# Substitutions in an antibody against a Photobacterium single-stranded DNA-binding protein

The starting design was an antibody Fv directed at single-stranded DNA-binding protein from Photobacterium. All structures and binding effects described here were computed, and would need experiments to confirm them.

Target sequence: MLEVEIFKNDEIVDVKRGTSKAGNEYVMYSQRGYINLGGQYPVSFKIRLEDEKHYPSGKYIMSPESFNVNDFGELQAGRLTILVPAKA

Starting design: VH: QVQLVQSGAEVKKPGASVKVSCKASGYTFDRVIDSWVRQAPGQGIEWMGWIAAKNGLTNYAQKVQGRVTMTTDRSTSTAYMDLRSLRSDDTAVYYCARRILDDDDDDPGGEEEEVWGQGTTVTVSS VL: DVVMTQSPLSLPVTLGQPASISCRSSQSLVRSNGYTKLNWFQQRPGQSPRRLIYKVSLRDSGVPDRFSGSGSGTDFTLKISRVEAEDVGFYYCMQSYYKPSTFGGGTKVEIK

Modelled complex:
Amino acid sequence: MLEVEIFKNDEIVDVKRGTSKAGNEYVMYSQRGYINLGGQYPVSFKIRLEDEKHYPSGKYIMSPESFNVNDFGELQAGRLTILVPAKA
Amino acid sequence: QVQLVQSGAEVKKPGASVKVSCKASGYTFDRVIDSWVRQAPGQGIEWMGWIAAKNGLTNYAQKVQGRVTMTTDRSTSTAYMDLRSLRSDDTAVYYCARRILDDDDDDPGGEEEEVWGQGTTVTVSS
Amino acid sequence: DVVMTQSPLSLPVTLGQPASISCRSSQSLVRSNGYTKLNWFQQRPGQSPRRLIYKVSLRDSGVPDRFSGSGSGTDFTLKISRVEAEDVGFYYCMQSYYKPSTFGGGTKVEIK
């Protein structure tokens, strides 16, 4: 299971705006989380959000729906990070 | 700017094979997908398949499955489409297209480019 | 195969006026966690196809901003805000998510 924790100080949305080289305007919404990848300590990463609605602080499991397979056949993170609250 | 140059026109008889080449200039051969389409005279565009240059993964349209082989030569930046057991309804202009992908195709800040070859006319007649 | 249906098949337009081309897919192109792979192509008379739009609404490099794409699910639209003489030709939508990739039948744009 991919365990994710969100801390109280990270109940904030980072909004990044830009324009691609082709002139396409984009907006990215993200939130900091910490993921356990089997190392000694969890690592920080960006939780990809649809909009300014963030996850509350707490413990979560990353859903398999957070991933897809690209045109090269490689597993990759999808457009959104899908988190499910960890069950007791 | 990348340019794709295809091999010259071909005239073939039914039952023969044709191998069309598509040579890229001006860039490295990392994360690219080469697609092949065709357009019969007076018709729309028909997708034939694609090949991922990095790992050789292919996907072919069912209509040509078993008759087509797509390959790449990374040392010469050239893609090939080999169509066998030709029929008169294979008469078409064959195009290659190269899609150059960013590192993550779901990254909204990523860029994607696609370039097309000039086309290769293949005529199959008895 | 996913069938892509375009309308209109022929679109006579006046220079400087807007134009709109519709594309409908036989299956929803919604991805639960990804971008919809709906593309638009232009083919000028005697030329190779050129991609204008990918992922529904993103312009390819060098494509003028008068071209825009929109839509979701099964219904998609290509708009030209002000038609120029160089916009004459055929326009095709194409989905590249379900295998095989499939093109629409095309829309001929011509100046009336």

Numbering runs sequentially along each chain. Antibody residues are marked heavy or light, and all others belong to the target.

In the starting model, heavy Arg31, Ile33 and Leu101 gathered around target Phe72, while heavy Arg99 and light Lys37 formed salt bridges with neighbouring Asp71. The strongly acidic heavy CDR3 loop reached Lys21, Met28, Arg48, Asn68 and Gln76. Light Asn33 hydrogen-bonded to the target backbone at Glu65, Arg79 and Leu80. Each trial was compared with the template, the best design up to that point.

1. Changing heavy glycine 109 to aspartate and light leucine 58 to isoleucine was predicted to be damaging. Heavy Asp109 only grazed Tyr26, as glycine had, and added charge to an already acidic loop. Light Ile58 lost most of leucine's packing against Asn24, and light Arg59 lost its hydrogen bond to the Gly23 backbone. Either substitution could have been responsible.

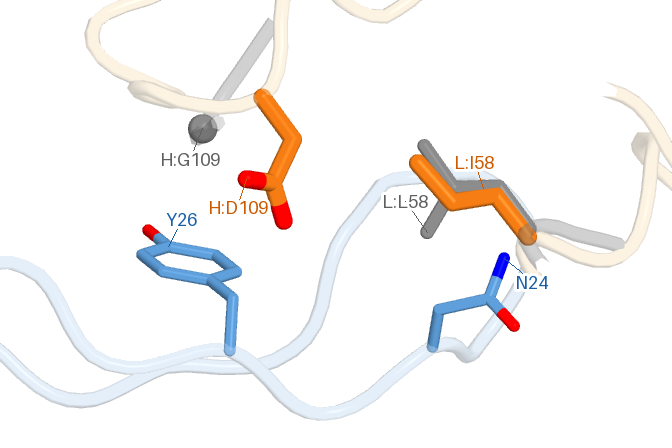
Heavy glycine 109 to aspartate and light leucine 58 to isoleucine, with the old binder overlaid on the new pose, old side chains gray, new ones orange, and target Asn24 and Tyr26 blue. Each close-up shows one of several predicted models, with close polar atoms joined by dashes; only those that persist from model to model count as bonds in the text.

2. Heavy aspartate 106 to threonine, with heavy glutamate 111 to tryptophan, was predicted to be tolerated, and the template stayed as it was. Heavy Thr106 exchanged hydrogen bonds to Asn68 and Gln76 for bonding to Arg48 and contact with Gly78. Heavy Trp111 still lay against Lys21 but gave up glutamate's bonds to the backbone there. Gains and losses apparently cancelled.

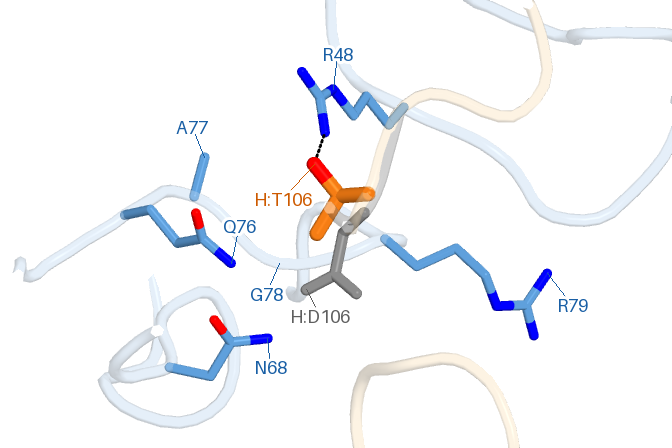
Heavy aspartate 106 to threonine beside target Arg48, Asn68, Gln76 and Gly78.

3. Heavy aspartate 107 to tyrosine, heavy glycine 109 to glutamine and light lysine 37 to arginine left the modelled interface about level, and were not kept. Heavy Tyr107 settled against Tyr26, whereas aspartate had only brushed Met28. Heavy Gln109 found no lasting partner, and light Arg37 preserved the positive charge that paired with Asp71.

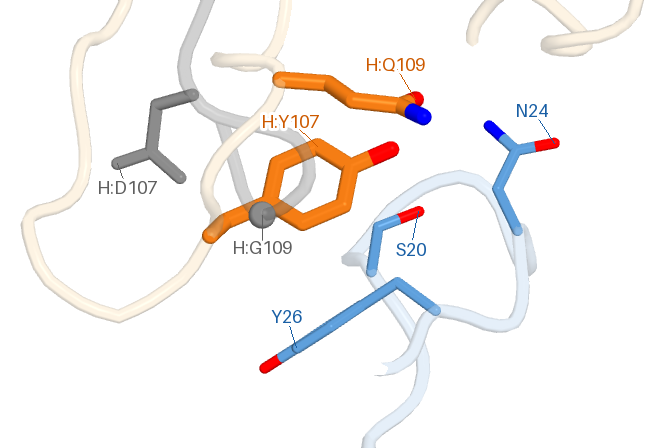
Heavy aspartate 107 to tyrosine and glycine 109 to glutamine near target Ser20, Asn24 and Tyr26, with the old binder overlaid on the new pose.

4. With heavy glutamate 111 to phenylalanine and light asparagine 33 to phenylalanine, the modelled interface deteriorated sharply. Both original side chains had hydrogen-bonded to the target backbone, which a phenyl ring cannot do. That was a plausible cause, but the new complex was too uncertain for its contacts to be read.

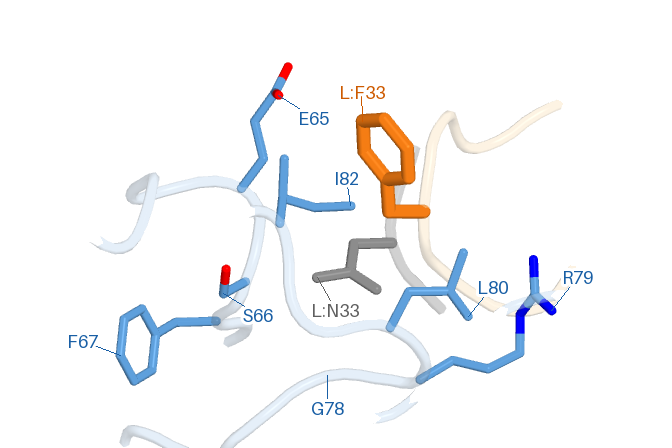
Light asparagine 33 to phenylalanine with target Glu65, Gly78, Arg79 and Leu80.

5. Heavy isoleucine 33 to asparagine, together with light asparagine 33 to glutamine, was predicted to be severely damaging. The first removed a hydrophobic neighbour of Asp71 and Phe72, and the second lengthened the side chain that bonded to the backbone of Glu65, Arg79 and Leu80. The antibody could not be placed reliably, leaving the cause unresolved.

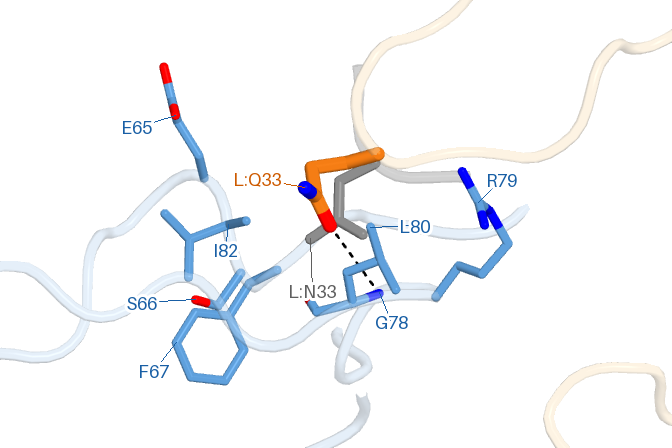
Light asparagine 33 to glutamine near target Glu65, Phe67, Arg79 and Leu80.

6. After heavy aspartate 104 to asparagine and heavy aspartate 106 to asparagine, the modelled interface improved, and both substitutions entered the template. Heavy Asn104 gave up the salt bridge to Arg48, instead resting on Gln76 and bonding to the Ala77 backbone. Heavy Asn106 lost the Gln76 bond but kept Asn68, added bonds to Arg48 and the Ala77 backbone, and lay against Gly78 and Arg79. Heavy Asp107 took over the Arg48 salt bridge. Unlike a carboxylate, an amide can donate hydrogen bonds to backbone carbonyls, and this probably helped, as may the reduced crowding of negative charge.

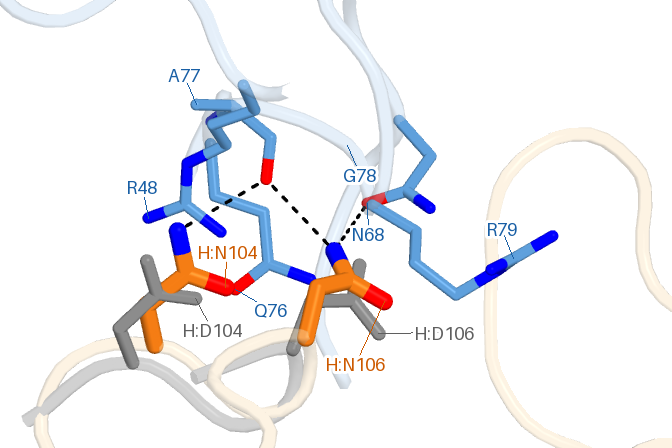
Heavy aspartates 104 and 106 to asparagine among target Arg48, Asn68, Gln76 and Ala77.

7. Heavy glycine 109 to serine and light glycine 34 to threonine were predicted to be tolerated but were not adopted. Heavy Ser109 made fuller contact with Tyr26, perhaps offset by the loss of the salt bridge from heavy Asp107 to Arg48. Light Thr34, like glycine, stayed at the fringe of Asn68 and Arg79.

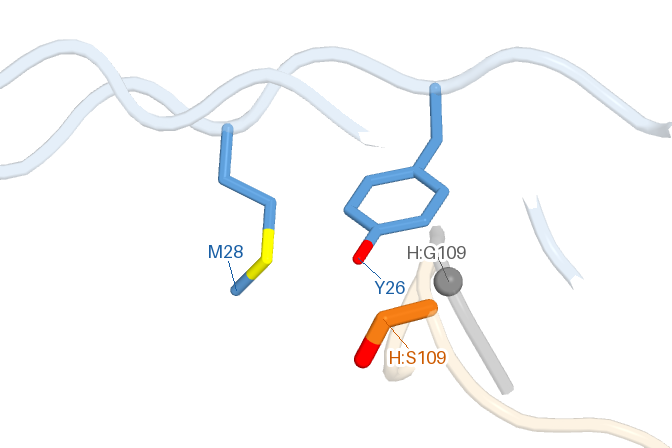
Heavy glycine 109 to serine beside target Tyr26 and Met28.

8. Light asparagine 33 to aspartate, paired with light leucine 58 to isoleucine, made the modelled interface deteriorate greatly. Light Asp33 kept its main-chain hydrogen bonds, but its side chain no longer bonded to the backbone of Glu65, Arg79 and Leu80. Light Ile58 still packed against Asn24. Aspartate has nearly the shape of asparagine, so the missing donor and the new charge were the likelier causes.

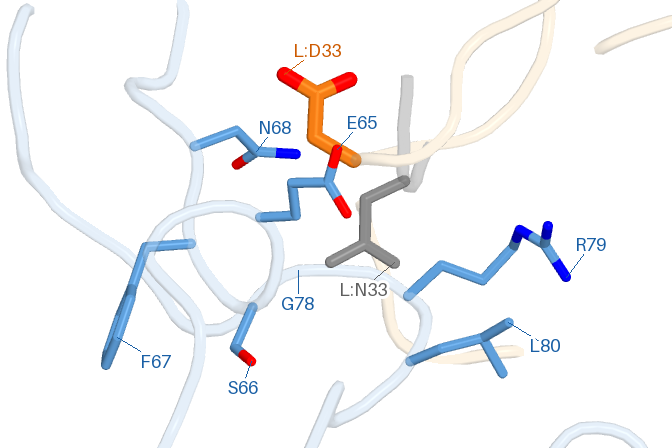
Light asparagine 33 to aspartate with target Glu65, Asn68, Arg79 and Leu80.

9. The combination of heavy leucine 57 to arginine, heavy leucine 101 to proline and light tyrosine 35 to phenylalanine was predicted to be advantageous, and became the template. Where leucine had hardly reached the target, heavy Arg57 bonded to the Asp71 backbone and lay against Phe72. Heavy Pro101 and light Phe35 maintained the packing on Phe72 and Arg79, respectively. Target Asp71 gained contact with heavy Trp50 but lost its salt bridge to light Lys37. Arginine's reach offered the most visible explanation, although it was not tested alone.

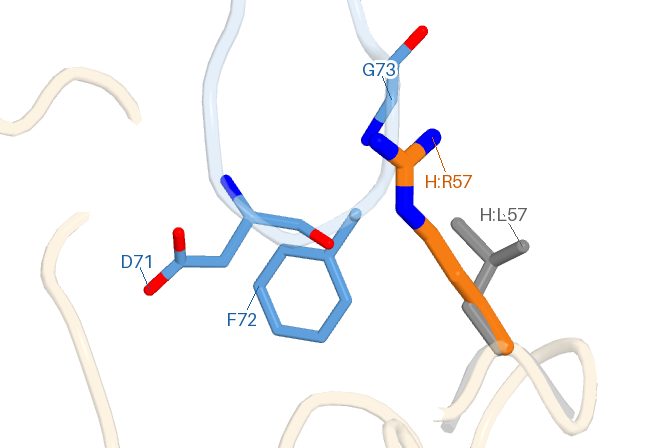
Heavy leucine 57 to arginine beside target Asp71, Phe72 and Gly73.

10. When heavy arginine 57 to histidine was combined with heavy asparagine 104 to tyrosine, the modelled interface deteriorated. The shorter heavy His57 lost hold of Asp71 and Phe72. Heavy Tyr104 left Gln76 and Ala77 and merely skimmed Arg48. Its loop also lost a hydrogen bond to Asn68 and the Arg48 salt bridge, suggesting that the bulky ring disturbed its neighbours.

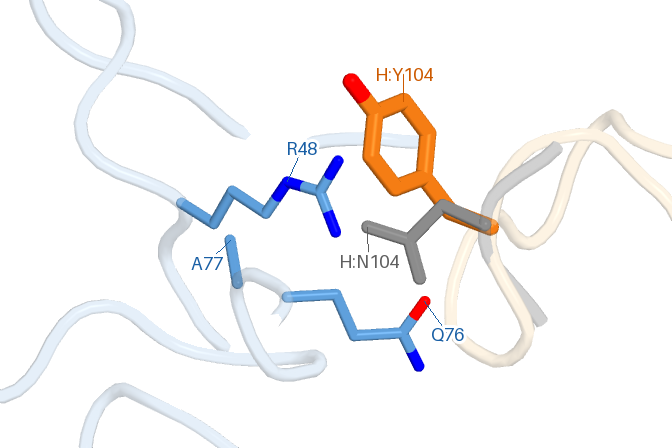
Heavy asparagine 104 to tyrosine near target Arg48, Gln76 and Ala77.

11. Heavy aspartate 103 to asparagine, heavy aspartate 107 to proline and heavy glycine 109 to serine were together predicted to be damaging. Heavy positions 103 and 109 went from marginal contacts to none that persisted. Heavy Pro107 traded the Arg48 salt bridge for packing against Met28, while heavy Asn106 came away from Asn68, Ala77 and Gly78. Proline's restricted backbone may have reshaped the loop.

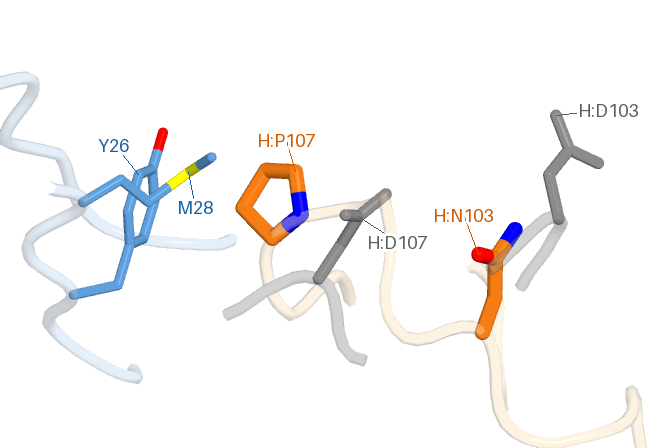
Heavy aspartate 107 to proline and aspartate 103 to asparagine with target Tyr26 and Met28, the old binder overlaid on the new pose.

12. Heavy tryptophan 50 to tyrosine, heavy lysine 54 to leucine and light asparagine 33 to lysine brought a large deterioration in the modelled interface. Heavy Tyr50 added a hydrogen bond to Asp71, but heavy Leu54 could not keep lysine's salt bridge to Glu74. Light Lys33 touched Glu65 without reproducing asparagine's side-chain bonds to the backbone, which was probably the costlier loss.

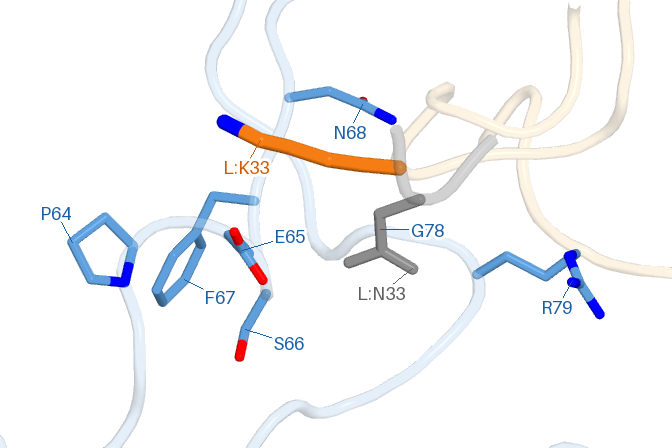
Light asparagine 33 to lysine among target Glu65, Asn68, Gly78 and Arg79.

13. Substituting heavy asparagine 104 to tyrosine and light asparagine 33 to glutamine was predicted to be strongly damaging. Heavy Tyr104 again lost Gln76 and Ala77, and the loop's links to Asn68 and Arg48 broke. Light Gln33 retained the amide's bonds to the target backbone, yet lost its own main-chain bonds to Asn68 and Arg79. The extra methylene may have displaced the light loop, which would make length matter as well as chemistry.

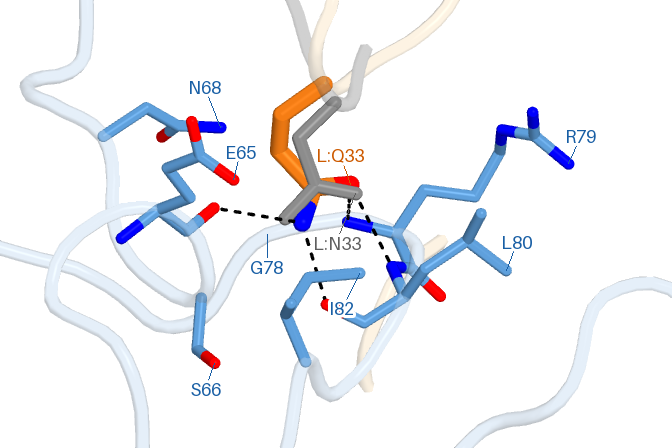
Light asparagine 33 to glutamine beside target Glu65, Asn68, Arg79 and Leu80.

14. With light arginine 31 to glycine, light asparagine 33 to threonine and light leucine 58 to serine, the modelled interface deteriorated markedly. Light Gly31 lost a faint contact with Asn68, and light Ser58 scarcely reached Asn24. Light Thr33 kept its main-chain bonds and packed against Glu65, Phe67 and Asn68, but seemed too short to replace the amide's hydrogen bonds.

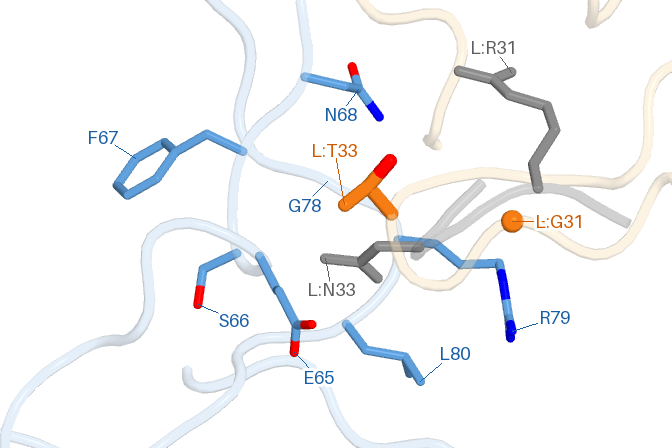
Light asparagine 33 to threonine and arginine 31 to glycine near target Glu65, Phe67, Asn68 and Arg79.

15. Heavy asparagine 55 to serine, heavy arginine 57 to tyrosine and light phenylalanine 35 to asparagine were predicted to be damaging. The heavy substitutions removed hydrogen bonds to the backbone of Phe72 and Asp71, and heavy Lys54 parted from Glu74. Light Asn35 kept little of the contact with Arg79, whose flat guanidinium group probably suited an aromatic neighbour better.

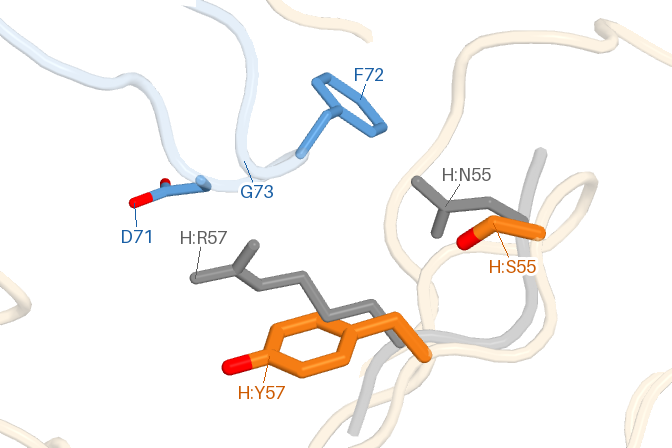
Heavy arginine 57 to tyrosine and asparagine 55 to serine beside target Asp71, Phe72 and Gly73.

16. Heavy lysine 54 to isoleucine and light glycine 34 to threonine were predicted to be tolerated, leaving the template in place. Heavy Ile54 swapped the Glu74 salt bridge for hydrophobic contact with Phe72, apparently an even exchange. Light Thr34 again only brushed Asn68 and Arg79.

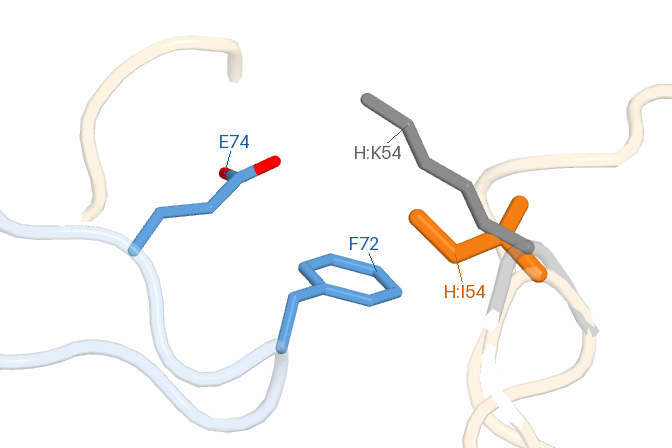
Heavy lysine 54 to isoleucine with target Phe72 and Glu74.

The best design was the template from trial 9, carrying heavy Arg57, Pro101, Asn104 and Asn106 and light Phe35. Its predicted binding was far better than that of the start, with moderate confidence in the modelled interface.

Final design: VH: QVQLVQSGAEVKKPGASVKVSCKASGYTFDRVIDSWVRQAPGQGIEWMGWIAAKNGRTNYAQKVQGRVTMTTDRSTSTAYMDLRSLRSDDTAVYYCARRIPDDNDNDPGGEEEEVWGQGTTVTVSS VL: DVVMTQSPLSLPVTLGQPASISCRSSQSLVRSNGFTKLNWFQQRPGQSPRRLIYKVSLRDSGVPDRFSGSGSGTDFTLKISRVEAEDVGFYYCMQSYYKPSTFGGGTKVEIK

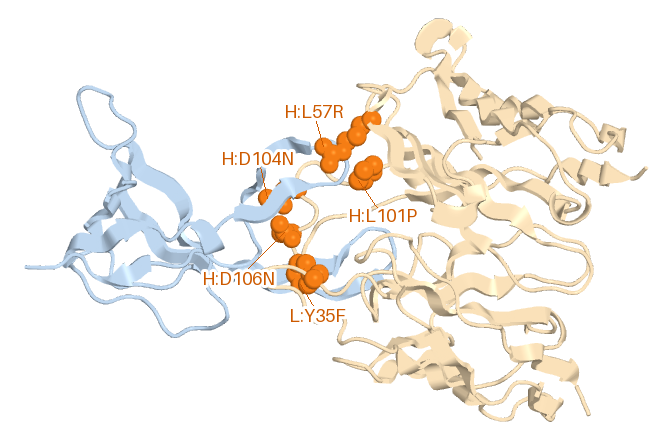
The whole final complex, with the target pale blue, the binder pale orange and side chains that differ from the start as orange spheres.

Above all, the predictions favored well-placed hydrogen bonds to this target's exposed backbone. The clearest case was light Asn33, facing Glu65, Arg79 and Leu80. Every design with phenylalanine, glutamine, aspartate, lysine or threonine there fared far worse, although each also carried other substitutions. Near Ala77, neutral amides at heavy 104 and 106 were favored as a pair over aspartates.

Around Asp71 and Phe72, the favored arrangement combined backbone bonding from heavy Asn55 and Arg57, nonpolar packing from heavy Ile33, Trp50 and Pro101, and positive charge from heavy Arg99 and light Lys99. An aromatic ring at light 35 appeared to suit Arg79, while light 34 and heavy 54 allowed some variation.

The predictions argued against replacing light Asn33 and, less firmly, against tyrosine at heavy 104, proline at heavy 107, or histidine or tyrosine at heavy 57. Each of those three positions lay at or beside a backbone hydrogen bond that was lost in the designs carrying these residues.